Substitutions in a minibinder against a bacterial RidA family protein

Target, a bacterial RidA family protein: MTAIQTPHAPAAIGPYAQGRTGSLSGRWIVSSGQVGLDPATGKLVPGGVGAETERALQNLDAVLNAAHAGLGDVVKTTVFLADMGDFAAMNEVYGRFFPEPKPARSTVAVRSLPRDARVEIEAWAFLP

Starting binder, 83 residues: SVPMTKEEKILRKIEKELLKIEDSLRKILFALIAAYKETEDGGRKERVKELYQKVYDILRPLNRILYAVDQMIEEVREEAARQ

Predicted structure:
């Protein structure tokens, strides 16, 4: 799976690829959106969007792991934020979790998220 | 329900051991993410990032092995169910 990069489109403004590409053969995994819930307690982790991003990505990793995949197999994420003012704090954490090449990504702000979460992340993974 | 064959029991033992290794590697990856955050020296910070990538390169083929074992377990179970 290859990252797409071109000077004829805007450069990435965060830890993501402009696009990802690969063959049509293989297997795919899609996740539900993950929020910063502690799986043991069912409650949002304290500490704001940074802590919630970390927990959500750990939860995403666990989902991928159950299908024998990892964050490095992710080709596309969608990040939902309760407030776009949290973009930089989310990016700082997000960039630490994905090895190269980074997934393609969309980031949008929404009116609200489940459990009053600050962030929700869903992913598509594709691997041979 | 259909009892497990000897073949399935062996494959599940293999899967169990592989899952232990995978769990340890994932814990190491998360520890390296934490180390990257806490490391202030630029040179060490870059080396931590390099270690993360190297550990992930070990984990990737392990995940492929786990998938193959899971596929074999399903094949054996389906074959036994048709007997």
């Amino acid at each position: 799976m290859t990252a797409i990069q071109t000077p004829h489109a805007p450069a990435a403004i965060g830890p993501y690829a402009q696009g990802r590409t690969g063959s049509l053969s293989g297997r795919w995994i899609v996740s539900s959106g993950q929020v910063g819930l502690d799986p043991a307690t069912g409650k949002l982790v304290p500490g704001g969007v940074g802590a919630e991003t970390e927990r959500a990505l750990q939860n995403l990793d666990a989902v991928l792991n159950a299908a024998h995949a990892g964050l490095g197999d992710v080709v596309k994420t969608t990040v939902f934020l309760a407030d776009m003012g949290d973009f930089a704090a989310m990016n700082e954490v997000y960039g630490r979790f994905f090895p190269e090449p980074k997934p393609a990504r969309s980031t949008v702000a929404v009116r609200s998220l489940p459990r009053d979460a600050r962030v929700e992340i869903e992913a598509w993974a594709f691997l041979p | 329900s259909v009892p497990m064959t000897k073949e399935e029991k062996i494959l599940r033992k293999i899967e169990k051991e592989l899952l232990k290794i995978e769990d340890s590697l994932r814990k190491i990856l998360f520890a390296l993410i934490a180390a990257y955050k806490e490391t202030e020296d630029g040179g060490r910070k870059e080396r931590v990032k390099e270690l993360y990538q190297k550990v992930y390169d070990i984990l990737r083929p392990l995940n492929r092995i786990l998938y193959a074992v899971d596929q074999m377990i399903e094949e054996v179970r389906e074959e036994a169910a048709r007997q």

The site on the target combined helical residues, including Q58, D61, N65, G72, D73, R96 and F97, with loops around H68 and P99 and the strand residue R27. The binder met it with two helices. Helix 1 faced target Q58, D61, N65, R96 and F97, while helix 2 ran from target P99 past G72 and D73 to H68 and R27.

Every statement about binding here rests on a prediction, and the structures too were computed rather than measured. Each variant was made from and compared with the template, meaning the best design up to that point, initially the starting binder. All substitutions were in the binder.

Variant 1 combined R26M and Y52I. Binder R26 had formed a salt bridge with target D61 and touched N65, while binder Y52 had hydrogen-bonded to the target's F97 backbone and rested on P99. The predicted verdict was reduced binding. The binder could not be placed reliably. Losing the charge pair may have mattered, but the two substitutions were not separated.

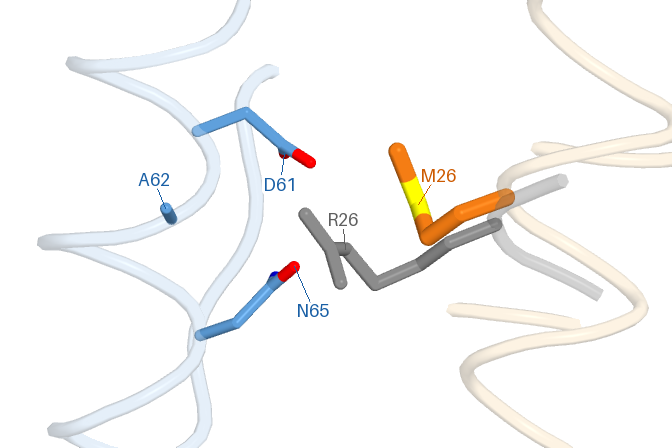
R26M beside target D61, A62 and N65, with the old side chain gray, the new one orange and target residues blue, as in all close-ups. These views use one predicted model apiece and draw its polar contacts as dashes; the text counts only contacts that most of the models share.

Variant 2 carried L66V, at a helix 2 leucine that lay against target H68. For this variant, predicted binding persisted about unchanged. Valine still reached H68, although binder E22 lost its hydrogen bond to target N65. A smaller hydrophobic side chain apparently sufficed.

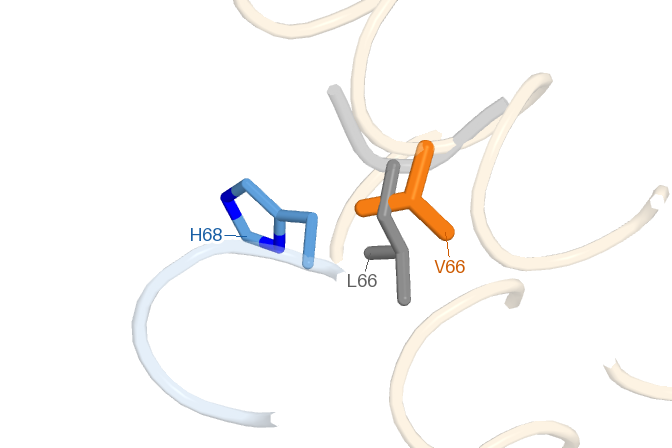
L66V beside target H68.

Variant 3 combined E22N, Q53Y, L66Y and Y67D. Binder E22 had hydrogen-bonded to target N65, and binder Q53 to the target's E100 backbone. Binder L66 and Y67 had both touched target H68, with Y67 also reaching R27. When these substitutions were introduced, the modelled complex was weaker. No dependable arrangement emerged, and disrupted packing around target H68 was one possible cause.

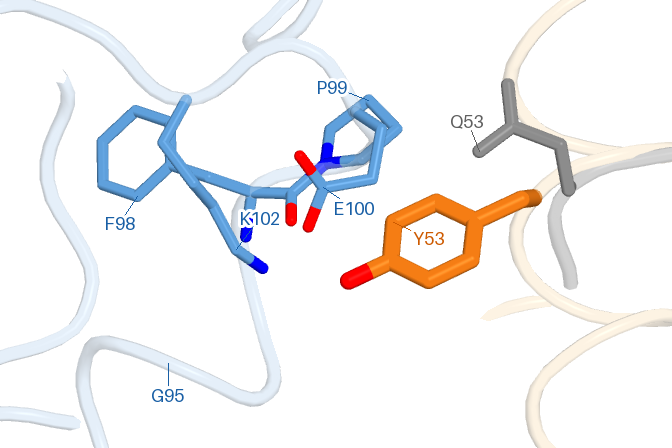
Q53Y, overlaid on the template's pose, with target G95, F98, P99, E100 and K102.

Variant 4 carried N63Y, at a helix 2 asparagine that sat against target H68 and A69. With N63Y, predicted binding came out about equal to the template's. Tyrosine kept those neighbors and added target G70, while binder Y56 gained a hydrogen bond to target D73, and binder R60 one to the target's G72 backbone. The added contacts brought no evident benefit, and the substitution was not kept.

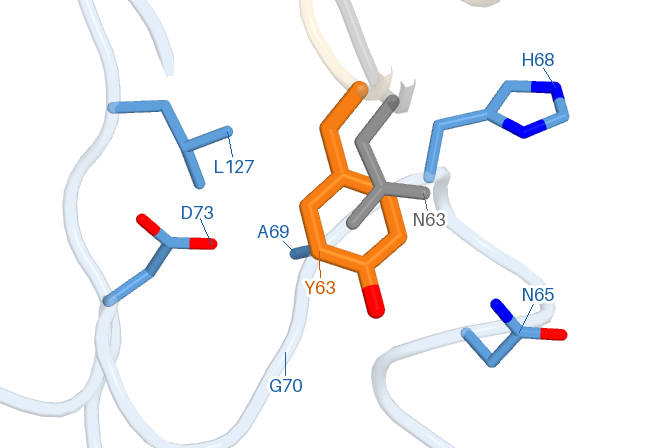
N63Y with target N65, H68, A69, G70, D73 and L127.

Variant 5 paired N63V with L66K. Both original residues had touched target H68, and binder N63 also met target A69. The computed effect on binding was unfavorable, and the binder's position was uncertain. Valine lacks asparagine's polar amide, and lysine put a charge at a packing position, so either could have contributed.

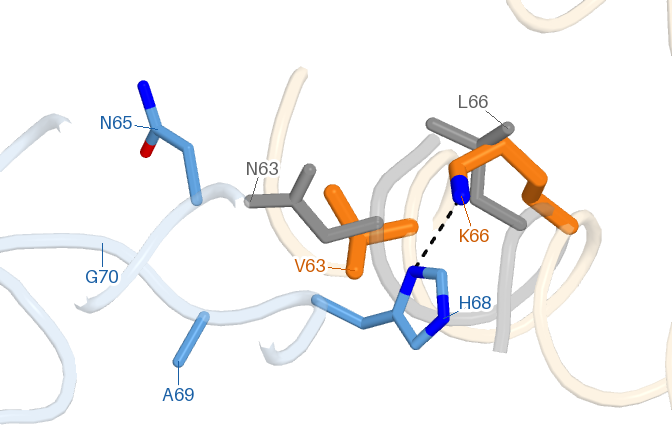
N63V and L66K with target N65, H68, A69 and G70.

Variant 6 combined R26N, F30Y, Y36Q and R60Y. Binder R26 and R60 had formed salt bridges with target D61 and D73, respectively. Binder F30 had nestled against target Q58, D61 and F97, and binder Y36 against target R96. The set was predicted to be unfavorable for binding. It gave no trustworthy structure, but removing arginines opposite acidic residues, or adding a hydroxyl to a packed ring, could account for the result.

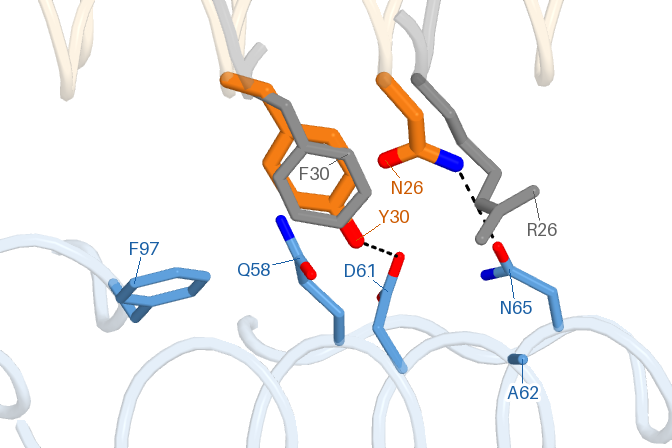
F30Y and R26N with target Q58, D61, A62, N65 and F97.

Variant 7 paired Y52M with Y56E. Both helix 2 tyrosines had rested on target P99 and bonded to the target backbone, Y52 at F97 and Y56 at G72. The computed verdict was reduced binding, with no settled binding geometry. Glutamate may have been a poor match for the target's backbone carbonyls and nearby D73, though it was not tested alone.

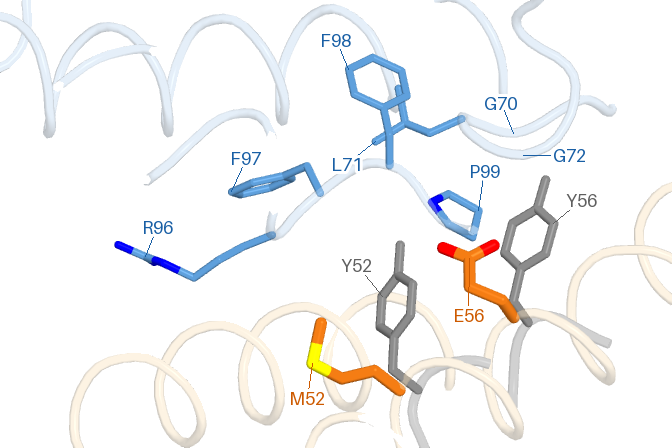
Y56E and Y52M with target G70, L71, G72, R96, F97, F98 and P99.

Variant 8 paired Y67D with D70L. Binder Y67 had covered target R27 and H68, whereas binder D70 only grazed H68. For this pair, binding was predicted to deteriorate. The new contacts could not be resolved. Loss of the ring seemed the likelier cause, since position 70 had contributed so little contact.

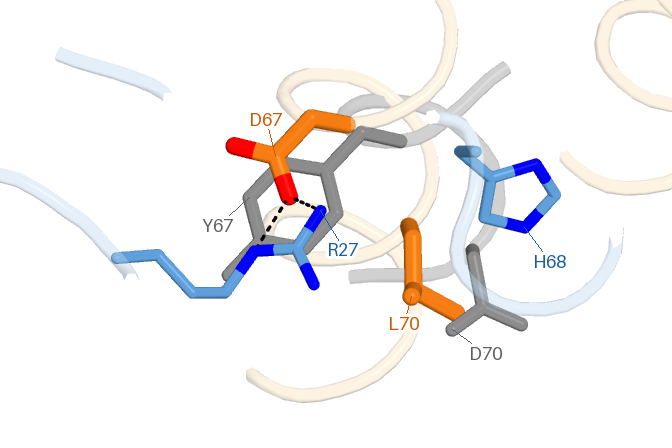
Y67D and D70L with target R27 and H68.

Variant 9 combined K37Q, Q53Y, Y56R and Y67R. Binder K37 had lain against the like-charged target R96, and binder Q53 had bonded to the target's E100 backbone. Binder Y56 had touched target G70, G72 and P99, and binder Y67 target R27 and H68. When these were introduced, the predicted complex was weaker and its structure uncertain. Arginine at 67 might have been repelled by target R27, among other possibilities.

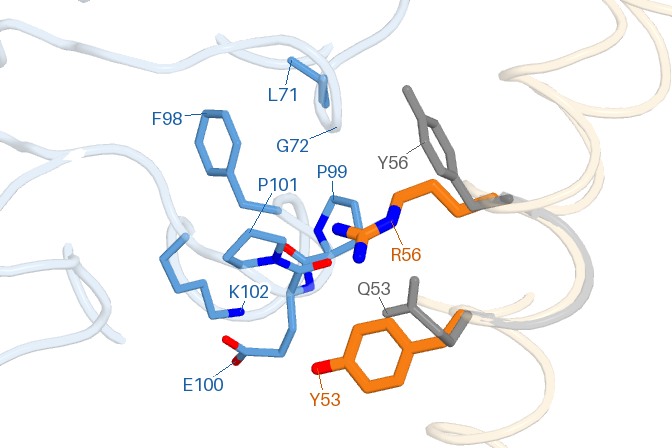
Y56R and Q53Y, overlaid on the template's pose, with target L71, G72 and F98 through K102.

Variant 10 combined R26M, Y56W, Y67D and A81E. Binder R26 had paired with target D61, binder Y56 had bonded to the target's G72 backbone, and binder Y67 had leaned on target R27 and H68. Binder A81 had no consistent partner. With this set, computed binding came out weaker than for the template. No reliable placement was found. R26M and Y67D had each appeared in earlier weaker variants, which made them plausible but unproven causes.

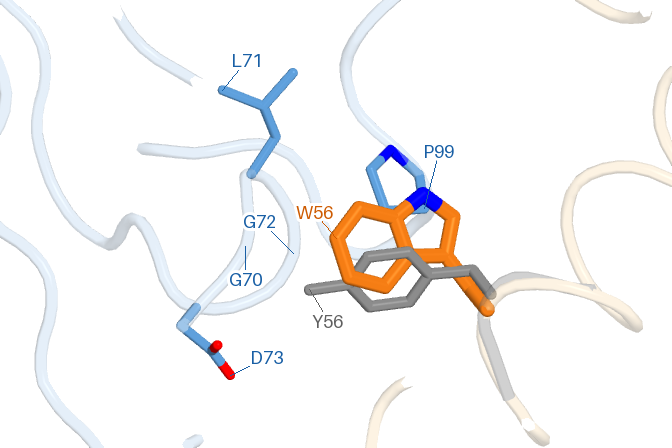
Y56W, overlaid on the template's pose, with target G70, L71, G72, D73 and P99.

Variant 11 carried K37W, at the helix 1 lysine that touched target R96 despite their shared positive charge. Its predicted effect was unfavorable, and the complex was poorly defined. Tryptophan removed the like charge, but its bulky ring may not have fitted where a flexible chain had.

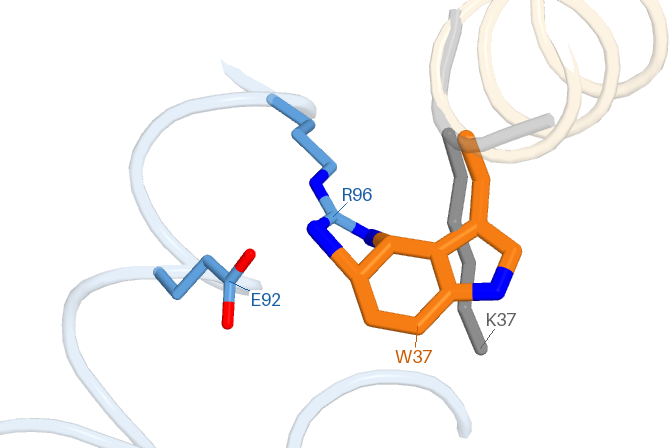
K37W with target E92 and R96.

Variant 12 carried F30H, at the helix 1 ring seated among target Q58, D61 and F97. F30H was computed to be unfavorable for binding. The binder had no dependable position on the target. The smaller, more polar histidine probably filled this patch less well than phenylalanine.

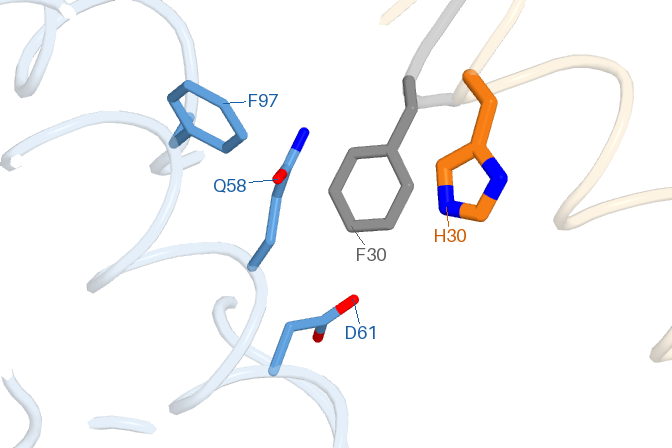
F30H with target Q58, D61 and F97.

Variant 13 carried Y67G, removing the side chain that lay across target R27 and H68. The modelled verdict was reduced binding, without a clear bound structure. This single change suggested that the tyrosine's packing mattered, although glycine could also have loosened helix 2.

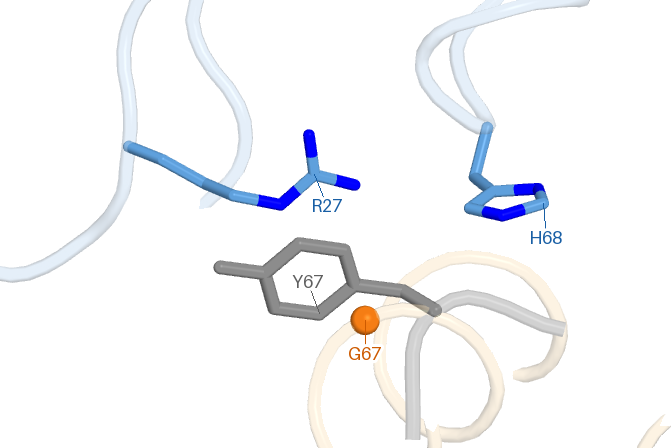
Y67G with target R27 and H68.

Variant 14 carried E22R, at the helix 1 glutamate that hydrogen-bonded to target N65. For this variant, predicted binding improved, and it became the template. Arginine lay along target N65 and hydrogen-bonded to its backbone and to H68. Its reach and hydrogen-bond donors probably suited a backbone carbonyl that glutamate could not engage. Binder R26 traded its contact with target N65 for a bond to the Q58 backbone. Binder Y56 left target G70 and moved its backbone bond from target G72 to F97.

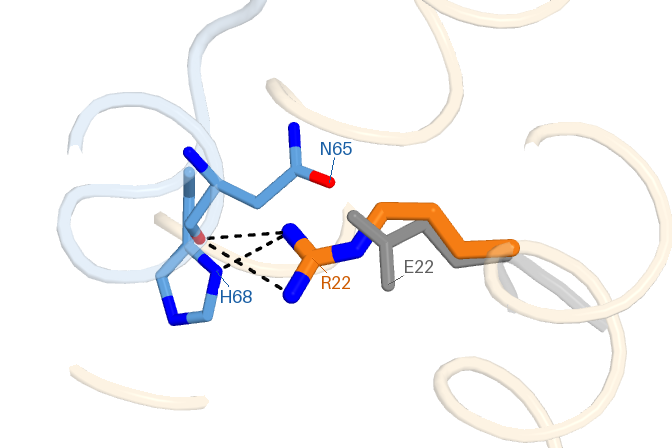
E22R with target N65 and H68.

Variant 15 paired Y36D with Y56H. Binder Y36 had rested on target R96, while binder Y56 had touched target L71, G72 and P99 and bonded to the F97 backbone. When the pair was introduced, the modelled complex was tighter, and both substitutions were carried forward. Binder D36 stayed against target R96 and formed a salt bridge with it, whereas binder H56 kept only target P99. Binder K37 no longer held its charge close to R96, and binder R64 gained a salt bridge with target D73 and contact with L127. Binder Y52 settled against target F97, while binder F30 lost touch with target D61. Charge pairing at R96 was a plausible explanation, but neither substitution was isolated.

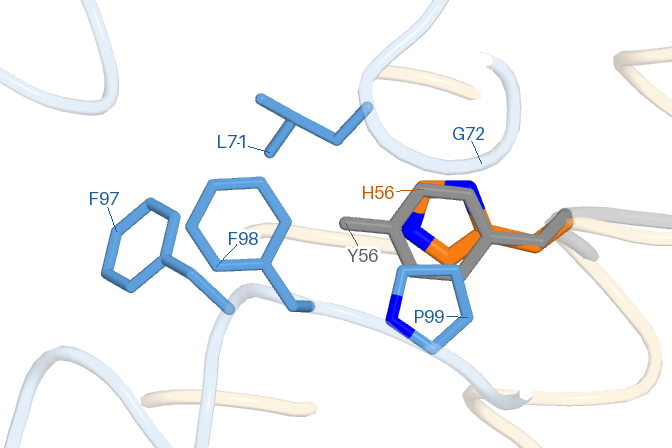
Y56H with target L71, G72, F97, F98 and P99.

Variant 16 combined E40K, G43E, Y52I and R60K. Binder E40, in the loop, and G43, in helix 2, had made no lasting target contact. Binder Y52 had touched target F97 and bonded to its backbone, and binder R60 had paired with target D73. With this set, predicted binding came out stronger than for the template, and all four were kept. Binder K40 and E43 still lacked steady partners, and I52 only brushed target R96. Binder K60 met target G72 and bonded to its backbone, binder H56 took up the bond to the target's F97 backbone, and binder F30 regained target D61. The contacts did not clearly explain the gain. Y52I had also been in the weaker variant 1, so its effect may have depended on its neighbors or been outweighed by the accompanying substitutions.

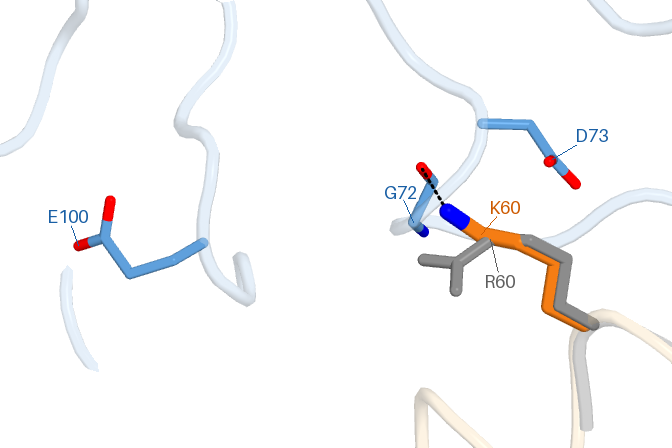
R60K with target G72, D73 and E100.

Variant 17 paired E15Q with F30I. Binder E15 had only skimmed target H68, while binder F30 had pressed against target Q58, D61 and F97. The predicted effect on binding was unfavorable. Binder Q15 made no steady contact, and I30 scarcely reached target Q58. Binder R26 lost its bond to the Q58 backbone and its proximity to the like-charged target R55, while binder D70 gained a hydrogen bond to target H68. The shorter, branched isoleucine probably could not span the ring's patch.

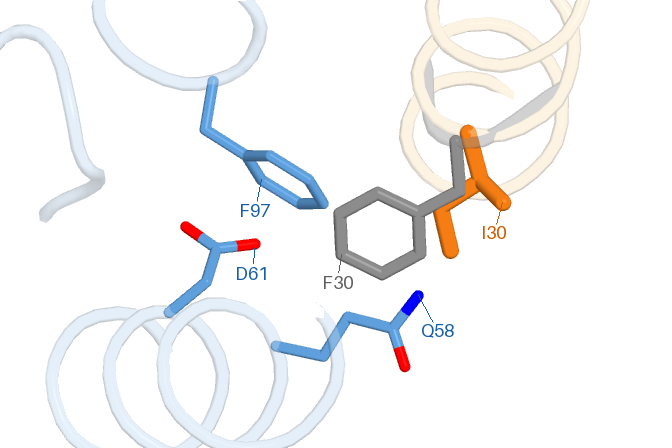
F30I with target Q58, D61 and F97.

Variant 18 applied F30H to the current template, whose phenylalanine lay against target Q58, D61 and F97. F30H was again predicted to be unfavorable for binding. Histidine made only glancing contact with target Q58 and D61 and lost F97. Binder R26 again moved from target R55 and gave up its bond to the Q58 backbone. The same result on two templates suggested that this patch needed a large nonpolar ring.

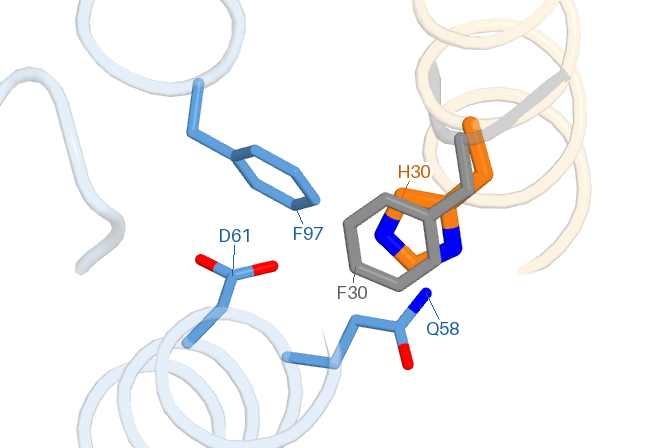
F30H in the later template, with target Q58, D61 and F97.

The best design overall was variant 16, carrying E22R, Y36D, E40K, G43E, Y52I, Y56H and R60K. It ranked far above the starting binder in predicted binding, and its interface was modelled with confidence.

Final binder: SVPMTKEEKILRKIEKELLKIRDSLRKILFALIAADKETKDGERKERVKELIQKVHDILKPLNRILYAVDQMIEEVREEAARQ

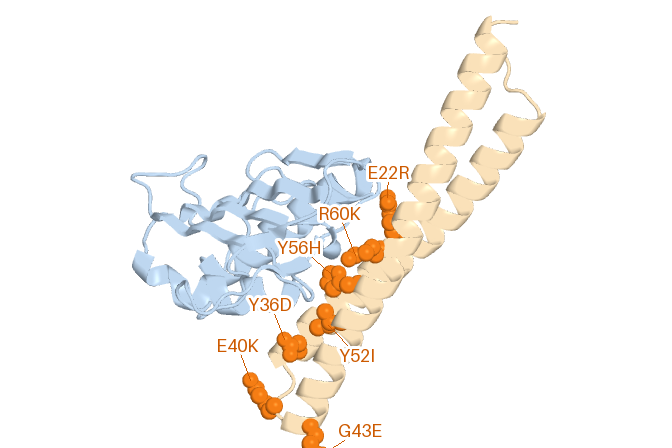
The whole final complex, with the target pale blue, the binder pale orange and side chains that differ from the start as orange spheres.

On binder helix 1, the predictions favored a hydrophobic center with charged residues on either side. Binder F30 covered target Q58, D61 and F97, with binder I33 alongside on target R96 and F97. On one side, arginine at 22 engaged target N65 and H68, and arginine at 26 paired with target D61. On the other, aspartate at 36 paired with target R96. Single substitutions supported the choices at 22 and 30, while the evidence at 26 and 36 came from combinations.

On helix 2, the predictions favored tyrosine at 67 against target R27 and H68, with leucine or valine at 66. Polar side chains at 53, 56, 60 and 63 bonded to the target backbone at E100, F97, G72 and A69, respectively, although 63 also tolerated tyrosine. Arginine at 64 complemented target D73. The clearest changes to avoid, by these predictions, were a smaller or more polar residue at 30, tryptophan at 37 and loss of the ring at 67. Replacing binder R26 also looked risky, though it was only ever changed alongside other positions.